Target, a DnaJ domain protein from Leptospira: MFGTFRKKPKKKKSVSVFLEMDPETQRHLDVLGFDAPCTLEELKKRFKELIKKYHPDVNKDGLEMTQKIIASYNYLILRMS

Starting antibody Fv: VH: EVQLVESGGGLVQPGGSLRLSCAASGFTFEFYYMHWVRQAPGKGLEWVASISPLLDITYYADSVKGRFTISADTSKNTAYLQMNSLRAEDTAVYYCARTSLFYNSDNERAFDYWGQGTLVTVSS VL: DIQMTQSPSSLSASVGDRVTITCRASQDDDSTFAWYQQKPGKAPKLLIYSATRLQSGVPSRFSGSRSGTDFTLTISSLQPEDFATYYCQQASRSDRTYTFGQGTKVEIK

Folding the sequences together gives this model.
């Protein structure tokens, strides 16, 4: 672990949020546009916002981005229990 | 377990109205399209309408456009079908069913779960 | 705009027989296709999705294949519980609609 976070949290978070960050976790946070560790509520809200923007049914060029968003959401949700 | 439970079917006269409900449980409601598919007695399956509550999109079969309205209430995990100007040919068992919103899921654009159906009879 | 022609409309077969049901789409596209089984008084049950993928919990004697616009459901060794009506289904990419074939009633001799 680099021992760095992307950025300081913008909002109050649970006391368990600041886990060690590996490069893979940072890449998934980057895909979802988080510049710092997020709460579960923030993760779910951001995911819905991104799906609304990129889903192929509303954005004909959005399939690959939607697939990346889904993969990153699934990775992160498993680690935020 | 995934469950879809339809209600609201009954006997109605031609020109009348009826509202069907589909109560969903066991899955994240907003990650699915919800659909109505009907089956007239002794006949095949006919898709009627679809909604994505997350994307705020609806689609209708030509046979029901202008007469039927699909809607959803995400706080109740429930989809609805408002049926107006009913005709004898609308007589059917109405099933609700779901498809994944996500194209790479195992259930891409296939109806993986169906409710038990609710009978609508349109008769003089 | 896609029309589905399903054949045969009915068939009779013995336990152990290989059964084949075909749907033909009126257009060649990248649509997804599925197969359903429906028993009397029950809702349809998904058997095959994406033309060839077996749904979880469905016996391996069921399989799907595609050749151009022809889609095939095969039951490799018919069982007594396979008495049912079978439907193909297509999801249209162009107008976001769903179309079912007319159905095939399978009767066990």
């Amino acid at each position: 672990m680099f021992g760095t976070f992307r950025k300081k949290p913008k909002k109050k978070k649970s006391v368990s949020v600041f886990l060690e960050m590996d490069p893979e976790t940072q890449r998934h946070l980057d895909v979802l546009g988080f510049d710092a560790p997020c709460t579960l509520e923030e993760l779910k809200k951001r995911f819905k916002e991104l799906i609304k923007k990129y889903h192929p049914d509303v954005n004909k060029d959005g399939l690959e981005m939607t697939q990346k968003i889904i993969a990153s959401y699934n990775y992160l949700i498993l680690r935020m229990s | 377990e995934v469950q879809l439970v339809e209600s609201g079917g009954g006997l109605v006269q031609p020109g009348g109205s009826l509202r069907l409900s589909c109560a969903a449980s066991g899955f994240t409601f907003e990650f699915y399209y919800m659909h109505w598919v009907r089956q007239a007695p002794g006949k095949g399956l006919e898709w009627v309408a679809s909604i994505s509550p997350l994307l705020d999109i609806t689609y209708y079969a030509d046979s029901v456009k202008g007469r039927f309205t699909i809607s959803a209430d995400t706080s109740k995990n429930t989809a609805y079908l408002q049926m107006n100007s009913l005709r004898a040919e609308d007589t059917a068992v109405y099933y609700c069913a779901r498809t994944s919103l996500f194209y790479n899921s195992d259930n891409e654009r296939a109806f993986d779960y169906w409710g038990q159906g609710t009978l609508v009879t349109v008769s003089s | 705009d896609i029309q589905m022609t399903q054949s045969p409309s009915s068939l009779s077969a013995s336990v152990g027989d290989r059964v084949t049901i075909t749907c033909r789409a009126s257009q060649d596209d990248d649509s997804t296709f599925a197969w359903y089984q429906q028993k009397p008084g029950k809702a349809p049950k998904l058997l095959i999705y994406s033309a060839t993928r077996l749904q979880s919990g469905v016996p391996s004697r069921f399989s799907g294949s595609r050749s151009g616009t022809d889609f095939t459901l095969t039951i490799s060794s018919l069982q007594p519980e396979d008495f049912a009506t079978y439907y193909c289904q297509q999801a249209s990419r162009s107008d976001r609609t769903y179309t079912f074939g007319q159905g095939t009633k399978v009767e066990i001799k």

The starting design sat on a target helix carrying F47, K48, I51 and K52, the following loop from H55 to V58, and I70 on another helix. The site mixed hydrophobic side chains with lysines and an acidic residue, D57. Numbering is sequential along each chain, rather than by an antibody scheme. All structures and binding effects here were model predictions, and experiments might show otherwise.

## Design 1

Heavy-chain F31->I/L54->M/I57->L changed a CDR-H1 residue resting on target F47 and CDR-H2 residues covering target K48, I51 and K52 (L54) and D57 and V58 (I57). The predicted effect was to reduce binding sharply from the parent sequence, the best design so far. M54 kept its partners, but I31 lost target F47 and L57 held only target V58. Lost hydrophobic packing may have contributed.

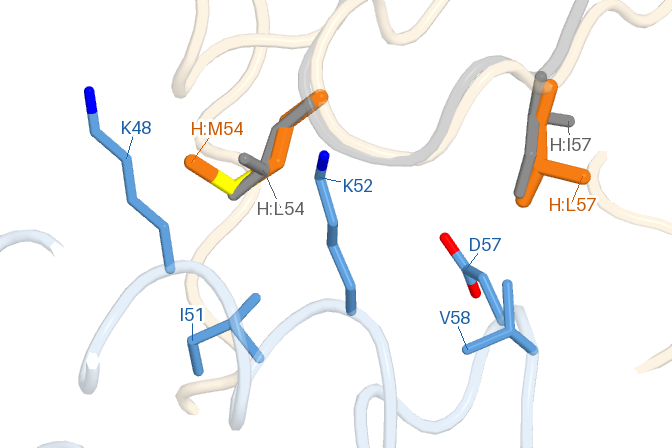
Heavy-chain L54->M/I57->L beside target K48, I51, K52, D57 and V58, with old side chains gray, new ones orange and target residues blue. Throughout, dashed lines are the polar contacts of just the one model drawn; a bond that most other predictions lack is treated as absent in the text.

## Design 2

In heavy-chain T28->E/F31->L/F102->L, T28 had no stable contact, F31 touched target F47, and F102 in CDR-H3 touched target F47, I51 and I70. This variant was a better predicted binder and became the parent sequence. E28 formed salt bridges with target K44 and K48. Both leucines kept target F47, and L102 also kept I70. Pairing an acid with the helix's lysines plausibly helped, though no mutation was tested alone.

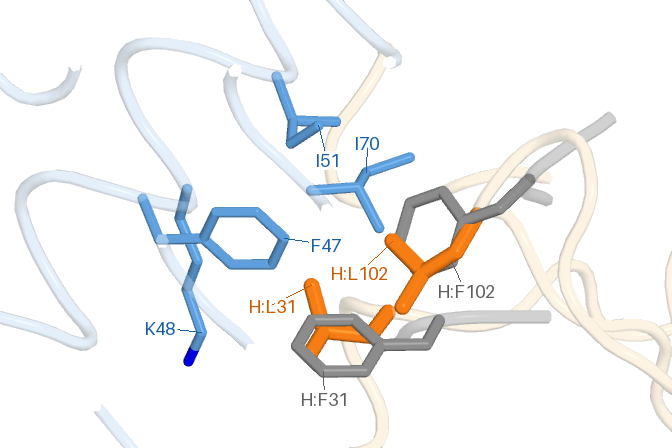
Heavy-chain F31->L/F102->L with target F47, K48, I51 and I70.

## Design 3

Heavy-chain I57->L/Y103->N/N107->Y came next. I57 lay against target D57 and V58, while Y103 in CDR-H3 packed on target H55, P56 and L63 and hydrogen-bonded to D57. N107 had no lasting contact. The predicted call was no real difference, and the parent stayed. L57 kept its partners, and neither N103 nor Y107 engaged the target. Despite its contacts, the tyrosine at 103 seemed dispensable here.

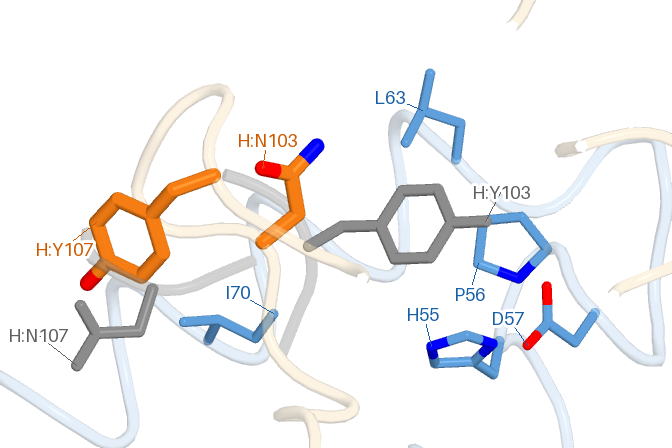
Heavy-chain Y103->N/N107->Y near target H55, P56, D57, L63 and I70.

## Design 4

Heavy-chain L31->F/L55->F/R109->H replaced the leucine on target F47, the CDR-H2 leucine on target I51, H55 and V58, and a CDR-H3 arginine without steady contacts. The variant was expected to grip far more loosely than the parent sequence. F31 added target K48, F55 added target K52 and D57, and H109 stayed free. However, heavy-chain E28 lost its bridge to target K48, and heavy-chain I57 left target V58. The larger rings may have displaced their neighbours.

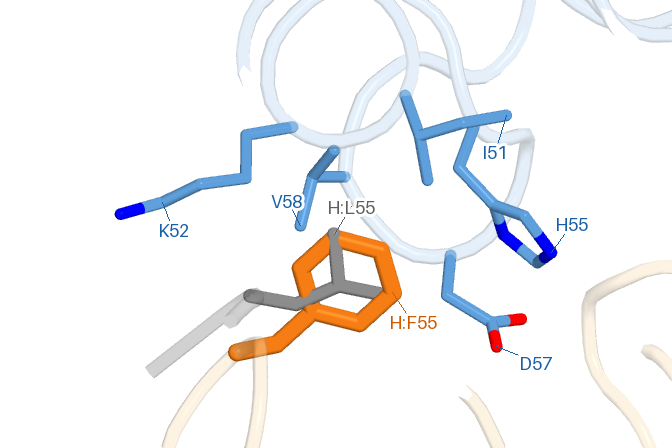
Heavy-chain L55->F among target I51, K52, H55, D57 and V58.

## Design 5

Before heavy-chain Y33->E/L55->V/L102->V, Y33 in CDR-H1 hydrogen-bonded to target D57, L55 covered target I51, H55 and V58, and L102 met target F47 and I70. Predicted affinity sank far below that of the parent sequence. E33 put a negative charge beside target D57, V55 kept only target H55, and V102 lost contact. Heavy-chain Y59 gained a hydrogen bond to target D57, but heavy-chain L101 and Y103 lost theirs to the target loop. Charge repulsion and shortened side chains were both plausible causes.

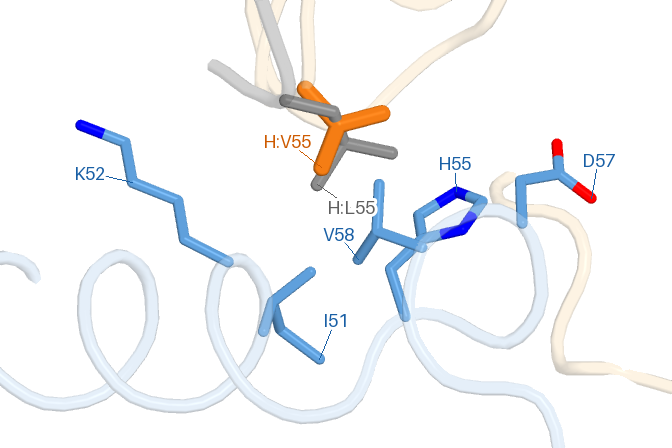
Heavy-chain L55->V with target I51, K52, H55, D57 and V58.

## Design 6

Heavy-chain L101->A/L102->Y was combined with light-chain R96->N. L101 packed on target H55 and made a backbone hydrogen bond to it, L102 touched target F47 and I70, and R96 in CDR-L3 formed a salt bridge with target D57. This was likely a much poorer binder than the parent sequence, by prediction. A101 lost target H55, Y102 kept only target I70, and N96 hydrogen-bonded to target D57, which heavy-chain Y103 no longer did. A loosened CDR-H3 may explain the drop.

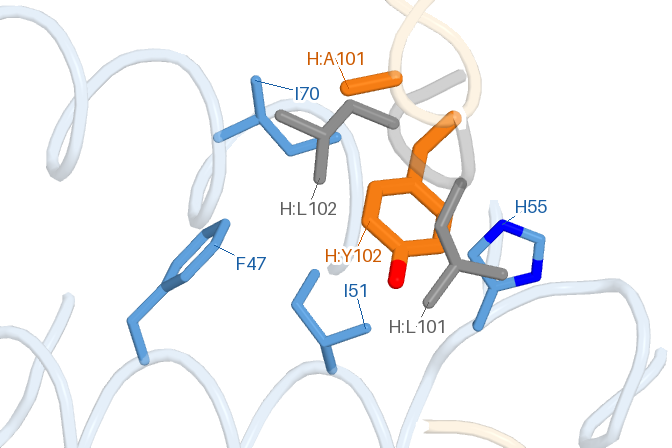
Heavy-chain L101->A/L102->Y beside target F47, I51, H55 and I70.

## Design 7

Heavy-chain L31->F/N104->L and light-chain R96->H altered a contact with target F47, a CDR-H3 asparagine grazing target Q67, and the salt bridge to target D57, respectively. Modelled binding was essentially unchanged, so the parent was kept. L104 spread over target H55 and the helical residues L63, T66 and I70. F31 added target K48, and H96 touched target D57 without a salt bridge. Heavy-chain E28 again lost its bridge to target K48, and heavy-chain Y103 left target H55 and P56. Gains and losses may have cancelled.

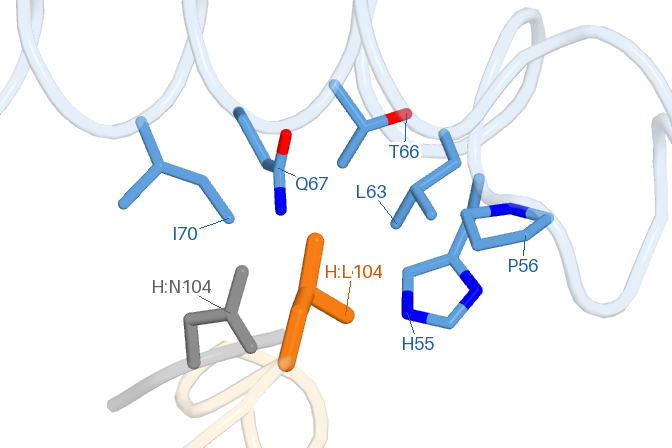
Heavy-chain N104->L facing target H55, P56, L63, T66, Q67 and I70.

## Design 8

Heavy-chain L31->I/L55->V/Y103->Q changed the residues on target F47 (L31), on I51, H55 and V58 (L55), and on H55, P56, D57 and L63 (Y103). The variant was a far worse predicted binder than the parent sequence. I31 only brushed target F47 and K48, V55 kept just target V58, and Q103 made no stable contact. Since design 3 tolerated losing Y103, the poorer reach of the beta-branched I31 and V55 was the likelier cause.

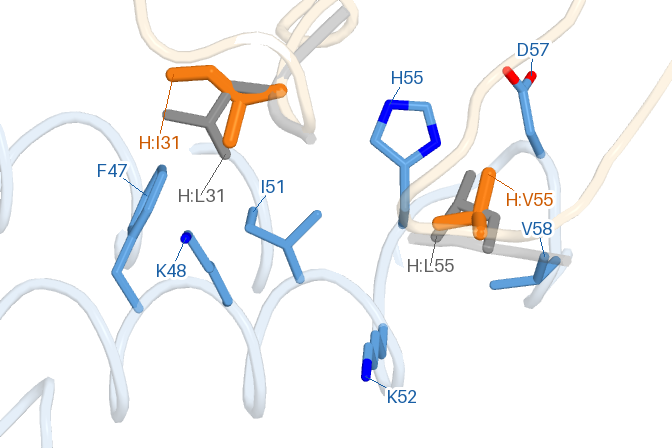
Heavy-chain L31->I/L55->V near target F47, K48, I51, H55 and V58.

## Design 9

Heavy-chain Y33->M/L55->Q/L101->P involved the hydrogen bond to target D57, the packing on target I51, H55 and V58, and the backbone bond to target H55, in that order. The predicted call was far worse than the parent sequence. No reliable bound arrangement emerged, so new contacts could not be read. Chemically, methionine lacks tyrosine's hydroxyl, glutamine is polar, and proline constrains the backbone; any of these might have mattered.

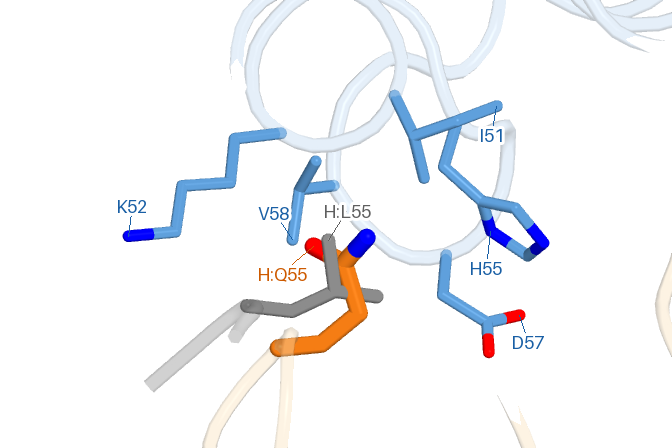
Heavy-chain L55->Q with target I51, K52, H55, D57 and V58.

## Design 10

Heavy-chain Y103->N/N104->L came with light-chain D29->F. Y103 had contacted target H55, P56, D57 and L63, N104 had skimmed target Q67, and D29 in CDR-L1 had no steady partner. The variant was expected to grip more tightly and became the parent sequence. L104 packed on target H55, P56, L63, T66 and I70, while N103 and F29 made no lasting contact. Heavy-chain L101 stopped packing on target H55 but kept its backbone bond.

Leucine probably suited this largely nonpolar patch, and removing the neighbouring tyrosine may have given it room. Neither Y103->N nor N104->L had produced a predicted gain in its earlier combination, and a contribution from F29 could not be excluded.

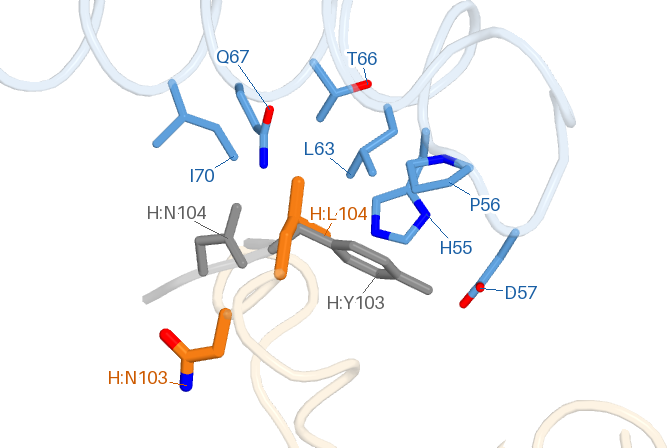
Heavy-chain Y103->N/N104->L with target H55, P56, D57, L63, T66 and I70.

## Design 11

In heavy-chain L54->Y/L102->D/L104->I, L54 had covered target K48, I51 and K52, L102 target F47 and I70, and L104 the patch around target L63. Predicted affinity fell far below that of the new parent sequence, and the complex could not be modelled with confidence. Placing a charged aspartate against hydrophobic residues was a plausible cause, though the other mutations may have contributed.

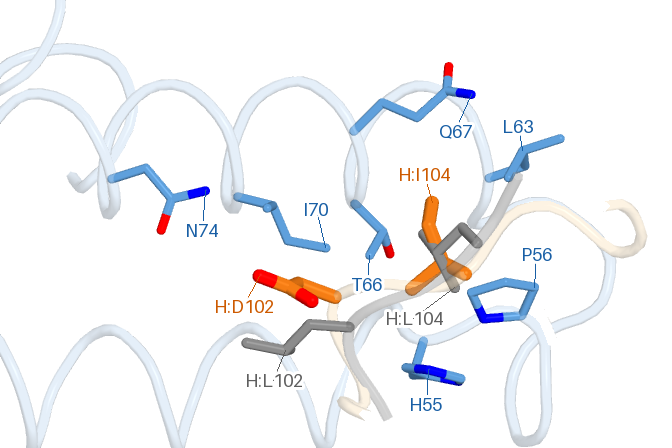
Heavy-chain L102->D/L104->I near target H55, P56, L63, T66 and I70.

## Design 12

Heavy-chain L54->M/L55->I/L104->P replaced leucines on target K48, I51 and K52 (L54), on I51, K52, H55 and V58 (L55), and on the L63 patch (L104). The prediction was a much poorer binder than the parent sequence. M54 kept its partners, but I55 lost target I51 and K52, and P104 lost target H55. Heavy-chain E28 also lost target K44, and heavy-chain L31 left target F47. The antibody seemed to have eased away from the lysine-bearing helix.

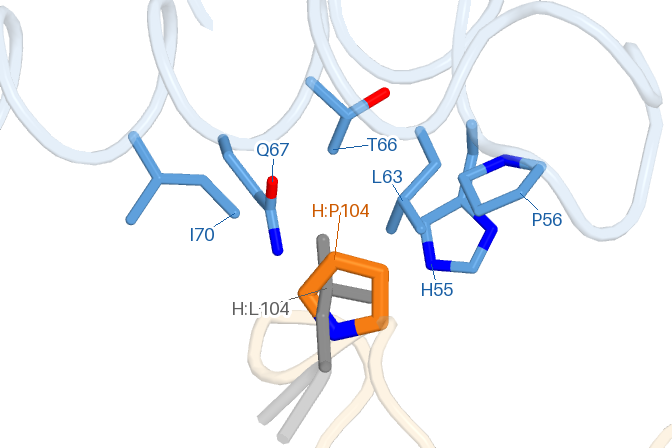
Heavy-chain L104->P against target H55, P56, L63, T66 and I70.

## Design 13

Heavy-chain E28->D/I57->L was paired with light-chain R96->H. E28 bridged target K44 and K48, I57 touched target D57 and V58, and R96 by then only grazed target D57. The mutations did essentially nothing to predicted binding, and the parent remained. The shorter D28 bridged only target K48, L57 kept its partners, and H96 packed on target D57. These positions appeared to tolerate modest changes.

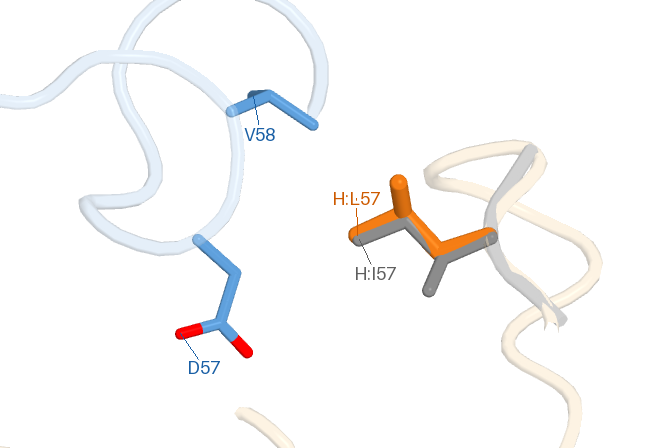
Heavy-chain I57->L beside target D57 and V58.

## Design 14

With heavy-chain E30->N/L55->I/L104->V, the old contacts were a CDR-H1 salt bridge to target K48, packing on target I51, K52, H55 and V58, and packing on the target L63 patch. The variant was a worse predicted binder than the parent sequence. N30 barely reached target K48, I55 lost target K52, and V104 lost target I70. Heavy-chain E28 lost target K44 as well. Weaker charge pairing and shorter reach probably outweighed a new hydrogen bond from heavy-chain S105 to target Q67.

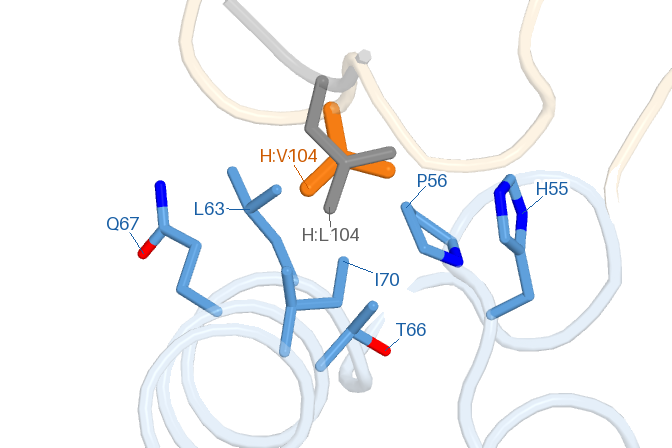
Heavy-chain L104->V with target H55, P56, L63, T66, Q67 and I70.

## Design 15

Heavy-chain I57->H/L101->T/L104->Y changed the residues on target D57 and V58, on target H55 through the backbone, and on the target L63 patch. The predicted call was far worse than the parent sequence. H57 kept only target V58, while T101 preserved the backbone bond and packed on target H55. Y104 held target H55, P56 and L63 but lost T66 and I70, suggesting that the ring fitted the patch less well than leucine.

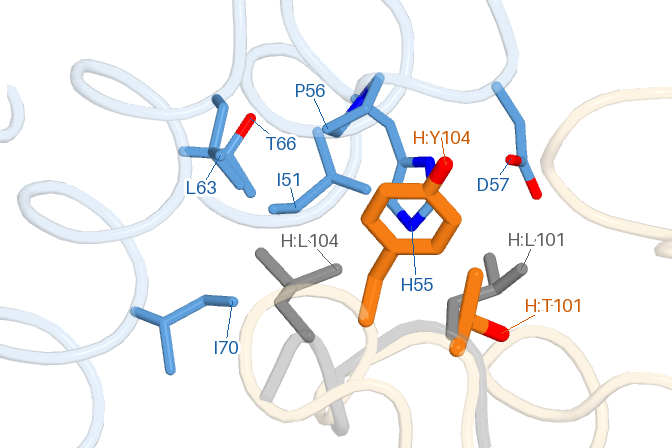
Heavy-chain L101->T/L104->Y near target H55, P56, L63, T66 and I70.

## Design 16

Before heavy-chain Y33->W/L54->R/R109->P, Y33 hydrogen-bonded to target D57, L54 packed on target K48, I51 and K52, and R109 had come to form a salt bridge with target D57. The variant was expected to grip far more loosely than the parent sequence, and it gave no trustworthy pose. Replacing both of those polar partners of target D57 while putting a positive charge among the target's lysines may have been responsible.

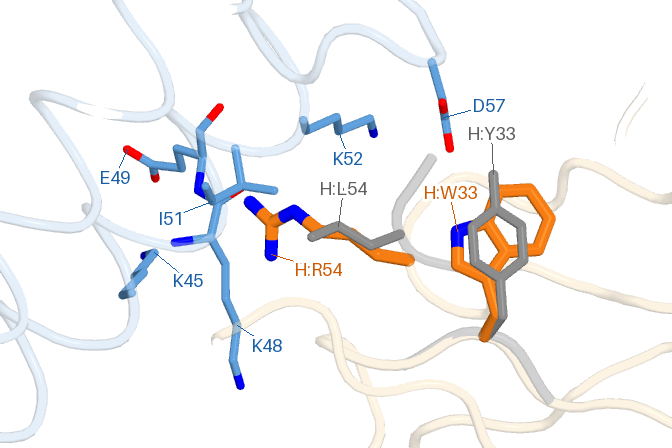
Heavy-chain Y33->W/L54->R, overlaid on the parent's pose, with target K48, I51, K52 and D57.

## What the predictions favored

Design 10 was the best overall, with a confidently modelled interface and far better predicted binding than the start. It carried heavy-chain T28->E/F31->L/F102->L/Y103->N/N104->L and light-chain D29->F.

Final sequence: VH: EVQLVESGGGLVQPGGSLRLSCAASGFEFELYYMHWVRQAPGKGLEWVASISPLLDITYYADSVKGRFTISADTSKNTAYLQMNSLRAEDTAVYYCARTSLLNLSDNERAFDYWGQGTLVTVSS VL: DIQMTQSPSSLSASVGDRVTITCRASQDFDSTFAWYQQKPGKAPKLLIYSATRLQSGVPSRFSGSRSGTDFTLTISSLQPEDFATYYCQQASRSDRTYTFGQGTKVEIK

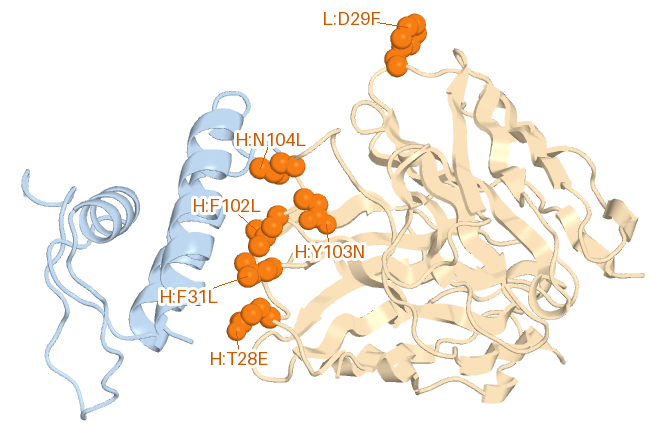
The final complex, with the target pale blue, the antibody pale orange and side chains that differ from the start as orange spheres.

The predictions favored acids at heavy-chain 28 and 30, facing target K44 and K48, and leucines across the hydrophobic surface. Heavy-chain L31 and L102 met target F47, heavy-chain L54 and L55 covered target I51 and its neighbours, and heavy-chain L104, next to a small residue at 103, lay on target H55, P56, L63, T66 and I70. At the target loop, the favored design kept heavy-chain Y33 and R109 on D57 and the backbone of heavy-chain L101 on H55. Conservative changes at heavy-chain 28 and 57 and light-chain 96 could be tolerated.

The predictions disfavored designs with an acid beside target D57, a base beside the target's lysines, or a charge against its hydrophobic residues. Designs that swapped the heavy-chain leucines for beta-branched residues or proline also fared worse, as did those with aromatics at heavy-chain 54, 55 or 104. Because mutations always came in groups, these preferences remained inferences from recurring patterns.